User: A glutamine on a strand of Cetobacterium cytochrome C oxidase subunit II, periplasmic domain protein, meets both the framework and CDR3 of this nanobody. What surrounds it?

Target: MKMFKILGLCTLLSVTLLGKEIQVVAYDWGYEPKEIVLKKDEPVKLTLVSKDGDHGLGSKELGFNLEAAPGKPASVEITPTKVGEYTGKCTIPCGSGHKKMLLKIKVE

Starting nanobody: EVQLVESGGGLVQPGRSLTLSCAASGFTFPINNMGWYRQAPGKQRELVAAIFNGKPQYADSVKGRFTISRDNAKNSIYLQMNSLRPEDTALYYCAAQEDGSPELYWGQGTQVTVSS

This is the structural model for those sequences.
Amino acid sequence: MKMFKILGLCTLLSVTLLGKEIQVVAYDWGYEPKEIVLKKDEPVKLTLVSKDGDHGLGSKELGFNLEAAPGKPASVEITPTKVGEYTGKCTIPCGSGHKKMLLKIKVE
Amino acid sequence: EVQLVESGGGLVQPGRSLTLSCAASGFTFPINNMGWYRQAPGKQRELVAAIFNGKPQYADSVKGRFTISRDNAKNSIYLQMNSLRPEDTALYYCAAQEDGSPELYWGQGTQVTVSS
């Protein structure tokens, strides 16, 4: 049974929110957390936030590209369809740490 | 038992100030990131101000008017909102993120209405 206490329409609206919401914080030379775990066929709202400077996060295989700046987050809803391990990468030049900015994305 | 409890919302005239508070309890791990988001009717929820690993950030629309602060002893954050405008009208949510986790926890929200 998935109904909230059988109380009211507003509780049903809360239940209808898509998937979980996750946030990745980008900073010079990295992301936090360094790994996220998604579930196959489950929608998730992924938000990128920048602690400093302009940063990107993208995965061609998972079909998203986000660009964020301080105070300007970016979001996308994705529904991964294949189990596996993927790498999110910074998709814009963001300084000397650009090549080191990798996010492990595990789909289970 | 994780709880985020917002307070301090209300109805105010343009140009006035409000202070929002959010108290966090029931978290197992340290809270690295806390912030305020808002959602106006018919719009997507958006960041207002946050502290990401000790560093405050602000949406462009509120810079110079809003100030976020954190009291670690009380596990609480505050939002001082000055020079309020009608476009600041929204339901304001507190959000928190534990160290090492991508998941956000949300409060129930506190309504801010700026109207003549």

Model: That is target Q23, which hydrogen-bonds with binder Y37, Q97 and the backbone of P102. Around it, binder F52 rests on target V49, while binder R45 and D60 form salt bridges with target E21 and K72, respectively. Every structure and effect on binding described here comes from computation rather than experiment.

User: What does Q57D do in the binder's CDR2?

Model: Predicted affinity is far lower, so the start remains the parent sequence. Q57 hydrogen-bonds to the backbone of target S50, K51 and G71 and lies against P70. The variant has no reliable pose, perhaps because aspartate brings an uncompensated charge near that backbone.

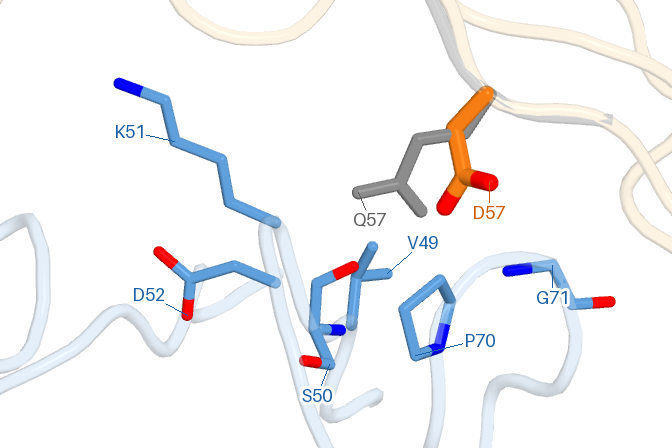
Q57D overlaid on the parent pose near target V49, S50, K51, D52, P70 and G71, with the old side chain gray, the new one orange and target residues blue. These views use one predicted model apiece and draw its polar contacts as dashes; the text follows the consensus of the predictions, so the two can differ.

User: And P102A, in CDR3?

Model: This is a better predicted binder and becomes the parent sequence. Like proline, alanine sits against target I22, P33 and I36 and pairs backbone to backbone with Q23. The unchanged contacts leave the gain unexplained.

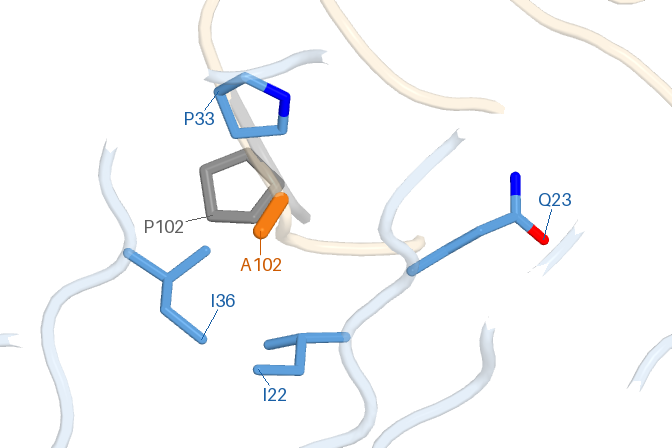
P102A beside target I22, Q23, P33 and I36.

User: What about A102V at the same position?

Model: Predicted affinity is much lower, and A102 stays. Alanine fits against the target's I22 and Q23 strand, whereas the valine variant cannot be placed confidently. Since proline also fits, the trouble may be valine's branching next to the backbone.

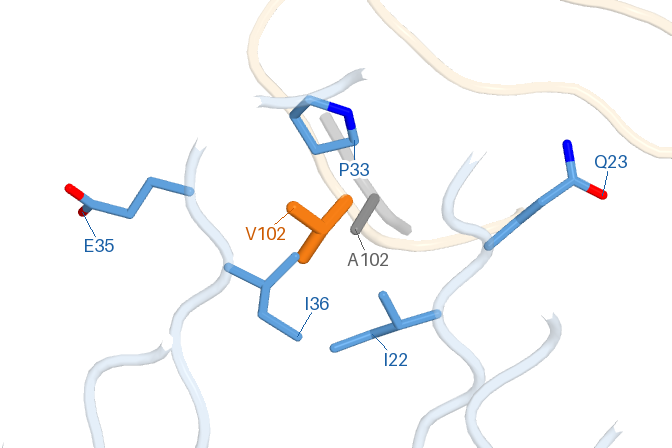
A102V among target I22, Q23, P33, E35 and I36.

User: How does F52L fare in CDR2?

Model: Predicted affinity is higher, and the substitution is carried forward. Leucine keeps phenylalanine's contact with target V49 and adds K51, which binder Q57 now also leans on. A smaller hydrophobic group may settle better between the valine and the lysine's carbon chain.

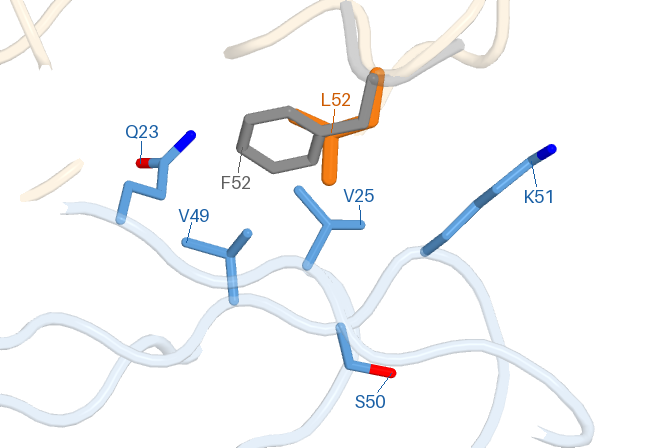
F52L with target Q23, V25, V49, S50 and K51.

User: What comes of Y58F, also in CDR2?

Model: Predicted affinity is about the same, so the parent sequence keeps Y58. Either ring only grazes target G71, suggesting that the hydroxyl contributes little. Binder R45 is no longer close to the like-charged target K45, without evident benefit.

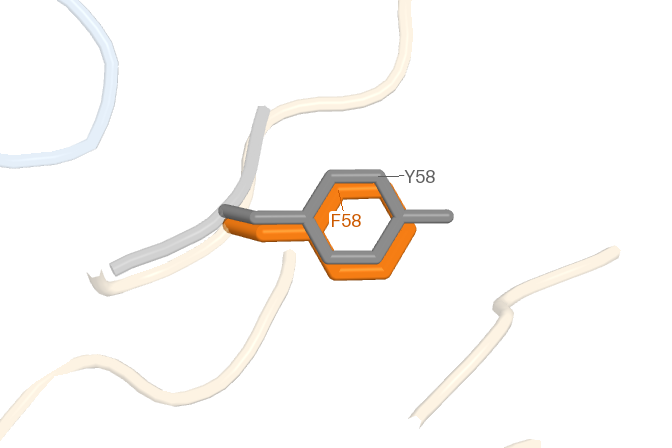
Y58F, with no target residue near enough to draw.

User: And G100D, in CDR3?

Model: It makes a far poorer predicted binder and is dropped. Both residues merely brush target P33, but the pose shifts: binder L52 loses target K51, and binder R45 moves away from target K45. The loop may need glycine's flexibility, or target E32 may repel the new acid.

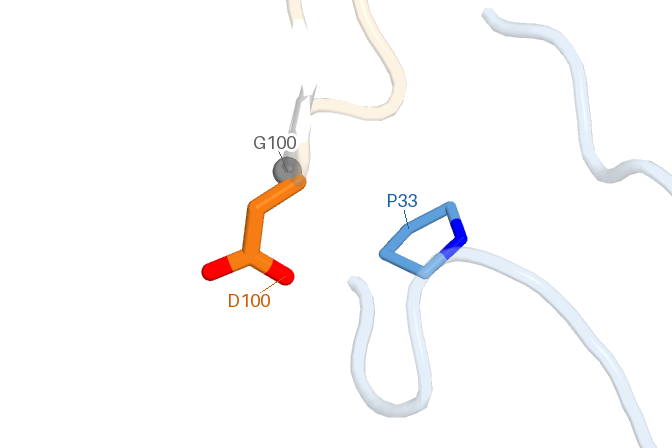
G100D next to target P33.

User: What does the neighboring substitution S101D do?

Model: Predicted affinity is far lower, so S101 remains. Serine and aspartate alike hardly reach target P33, and binder K55 even gains a hydrogen bond to the backbone of target K51. These contacts don't explain the loss, though negative charge near target E32 might.

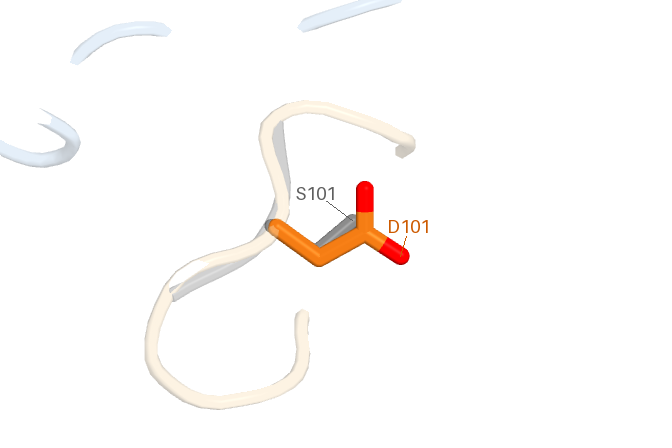
S101D, with no target residue within drawing range.

User: Further along CDR3, what about L104F?

Model: The variant is a much poorer predicted binder and is set aside. L104 lies against target Q23 and shares a backbone hydrogen bond with E21. No dependable pose emerges with phenylalanine, whose ring may crowd that strand.

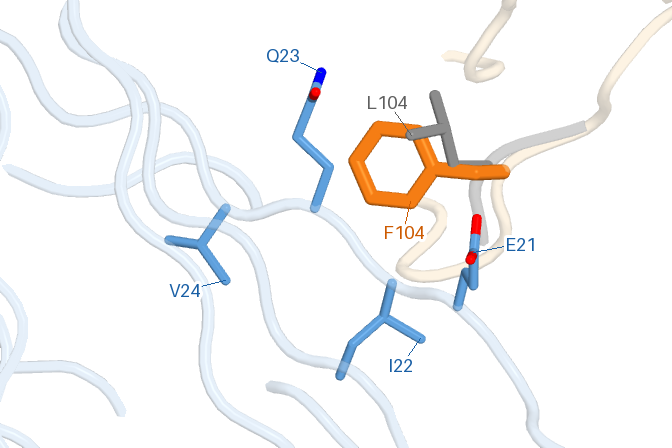
L104F overlaid on the parent pose, with target E21, I22, Q23 and V24.

User: And L104H?

Model: Again predicted affinity is far lower, and the parent sequence is unchanged. Leucine's contacts with target E21 and Q23 give way to an uncertain placement. A flat, polar ring is plausibly a poor substitute for an aliphatic chain here.

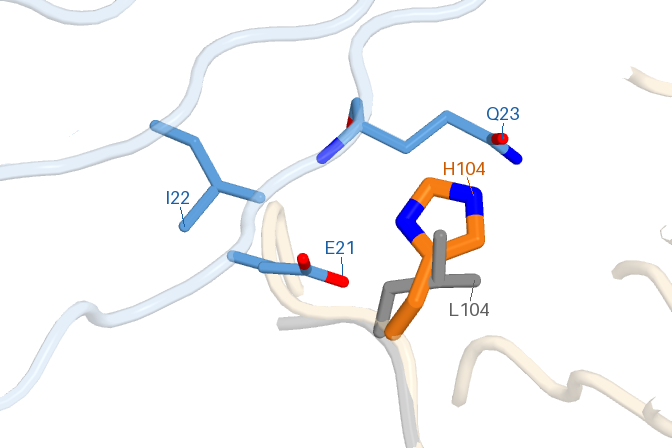
L104H superimposed on the parent pose beside target E21, I22 and Q23.

User: What happens when a round combines D99K and L104I in CDR3?

Model: The pair gives a better predicted binder, which becomes the parent sequence. D99 sits near the like-charged target E32. Lysine removes that likely repulsion while scarcely touching E32, and the backbone of binder G100 gains a hydrogen bond to it.

I104 rests on target E21 and Q23 without leucine's backbone hydrogen bond, and binder W106 stops packing against E21. Charge relief is a plausible cause, but neither substitution is tried alone, so neither can take the credit.

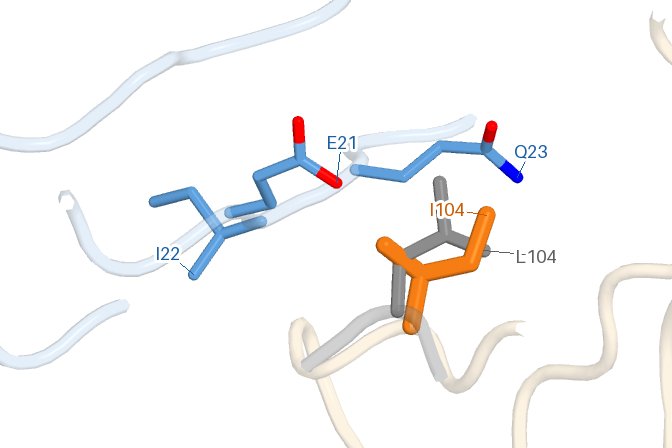
L104I with target E21, I22 and Q23.

User: How about N33S, in CDR1?

Model: Predicted affinity is much lower, so N33 is retained. Asparagine only skims target V25, yet the serine variant has no trustworthy pose. So light a contact doesn't explain this, and N33 may instead support the binder's own loops.

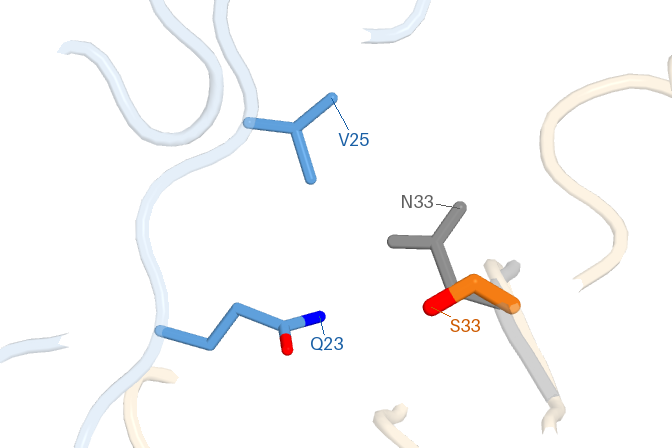
N33S laid onto the parent pose near target Q23 and V25.

User: What does I104H do in CDR3?

Model: It yields a far poorer predicted binder, and isoleucine stays. I104 nestles against target E21 and Q23, while the histidine variant again cannot be placed reliably. The apparent mismatch holds with either charge at binder position 99.

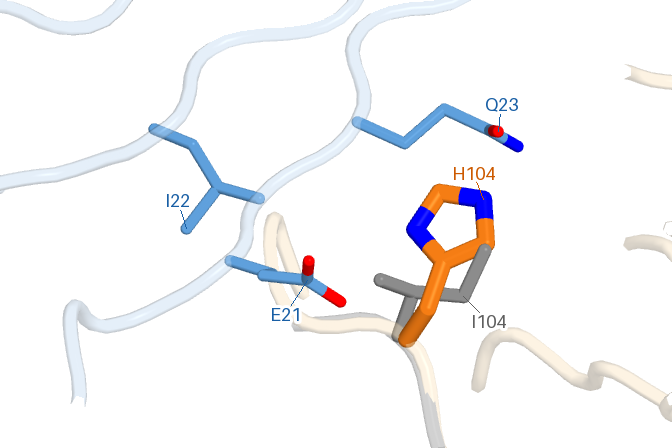
I104H overlaid on the parent pose, with target E21, I22 and Q23.

User: Back in CDR2, what about L52K?

Model: With lysine, predicted affinity is far lower, so L52 is kept. Leucine's packing against target V49 and K51 is replaced by no convincing pose. Lysine probably suffers from putting a charge on a hydrophobic spot beside another positive residue.

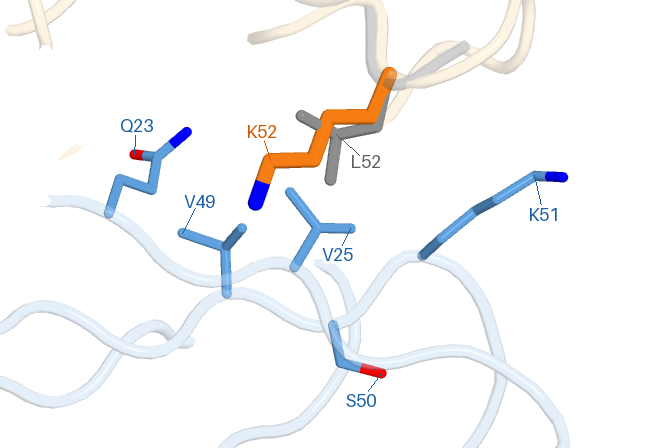
L52K on the parent pose, with target Q23, V25, V49, S50 and K51.

User: And Y58F in CDR2 together with I104W in CDR3?

Model: This is a much poorer predicted binder, and neither substitution is kept. In the parent sequence, Y58 lightly touches target P70 and G71, and I104 lies on E21 and Q23. The variant's pose is uncertain. Bulky tryptophan is the likelier cause, since Y58F alone is neutral in an earlier parent sequence, but this round doesn't separate them.

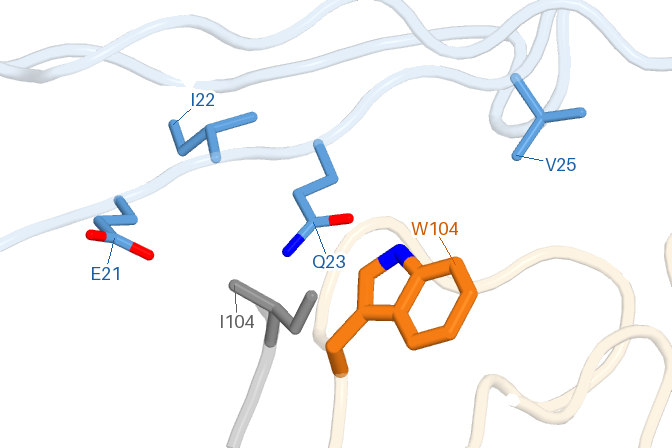
I104W beside target E21, I22, Q23 and V25.

User: How does Q57F do in CDR2?

Model: Predicted affinity is essentially unchanged, and Q57 stays. Glutamine hydrogen-bonds to the backbone of target K51 and contacts K51 and P70, whereas phenylalanine lies on V49, G71 and P73.

Binder L47 trades target G71 for V49, binder L52 picks up target V25, and the backbone of binder R45 hydrogen-bonds to target K45. However, binder D60 loses its salt bridge with target K72, and binder W106 its hydrogen bond to target E21. The gains and losses appear to cancel.

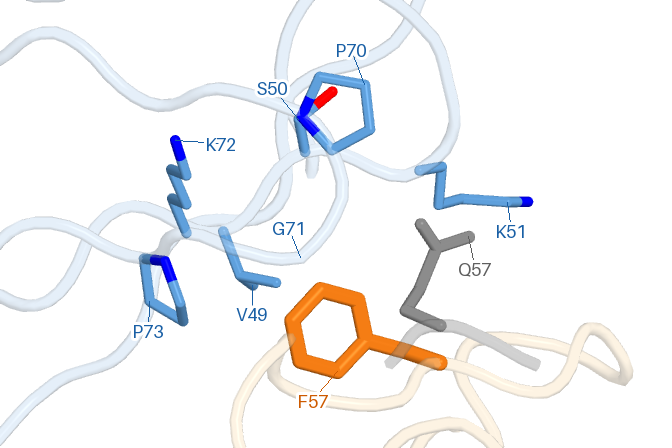
Q57F among target V49, S50, K51, P70, G71, K72 and P73.

User: What about L52P with K55Q, both in CDR2?

Model: Predicted affinity is far lower, and the parent sequence stands. L52 contacts target V49 and K51, while binder K55 leans on K51 and forms a salt bridge with target D52. The variant has no credible pose. Proline may distort the loop and glutamine cannot keep the charge pair, but their shares in the loss are unknown.

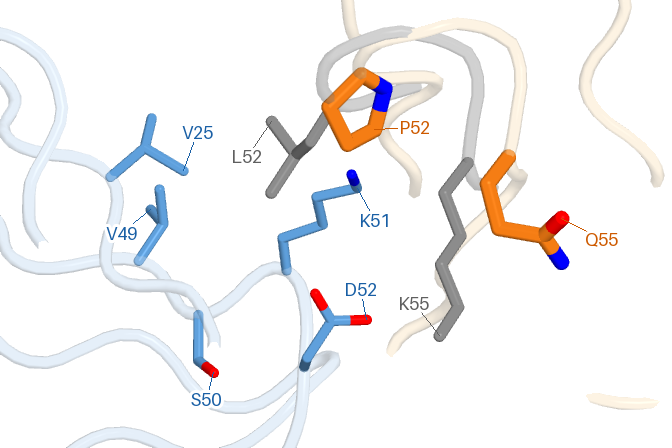
L52P and K55Q overlaid on the parent pose near target V25, V49, S50, K51 and D52.

User: Which design is best overall?

Model: The one carrying F52L, D99K, P102A and L104I. It is a far better predicted binder than the start, with a confidently modelled interface.

Final nanobody: EVQLVESGGGLVQPGRSLTLSCAASGFTFPINNMGWYRQAPGKQRELVAAILNGKPQYADSVKGRFTISRDNAKNSIYLQMNSLRPEDTALYYCAAQEKGSAEIYWGQGTQVTVSS

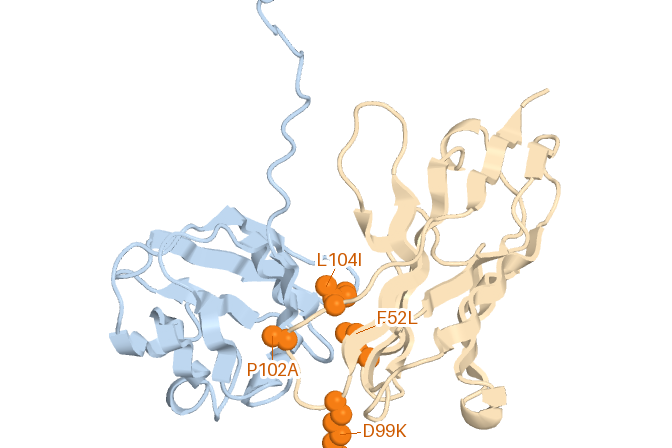
The whole final complex, with the target pale blue, the binder pale orange and side chains that differ from the start as orange spheres.

User: So what does this target want from a binder?

Model: The predictions favor a close fit along the strand holding target Q23. Binder Y37 and Q97 hydrogen-bond to that glutamine, with a small alanine at binder position 102 and an aliphatic leucine or isoleucine at 104 alongside. Target V49 and K51 suit a hydrophobic residue at binder position 52, preferably leucine, while 57 accepts glutamine or phenylalanine. Around these, binder R45, K55 and D60 complement the charges of target E21, D52 and K72, respectively.

On the binder, the predictions disfavor aromatic rings at 104, valine at 102, lysine at 52, aspartate at 57, and added acids at 100 or 101, in the loop passing target E32. They also favor keeping N33, a reminder that a residue with little direct contact is not necessarily free to change.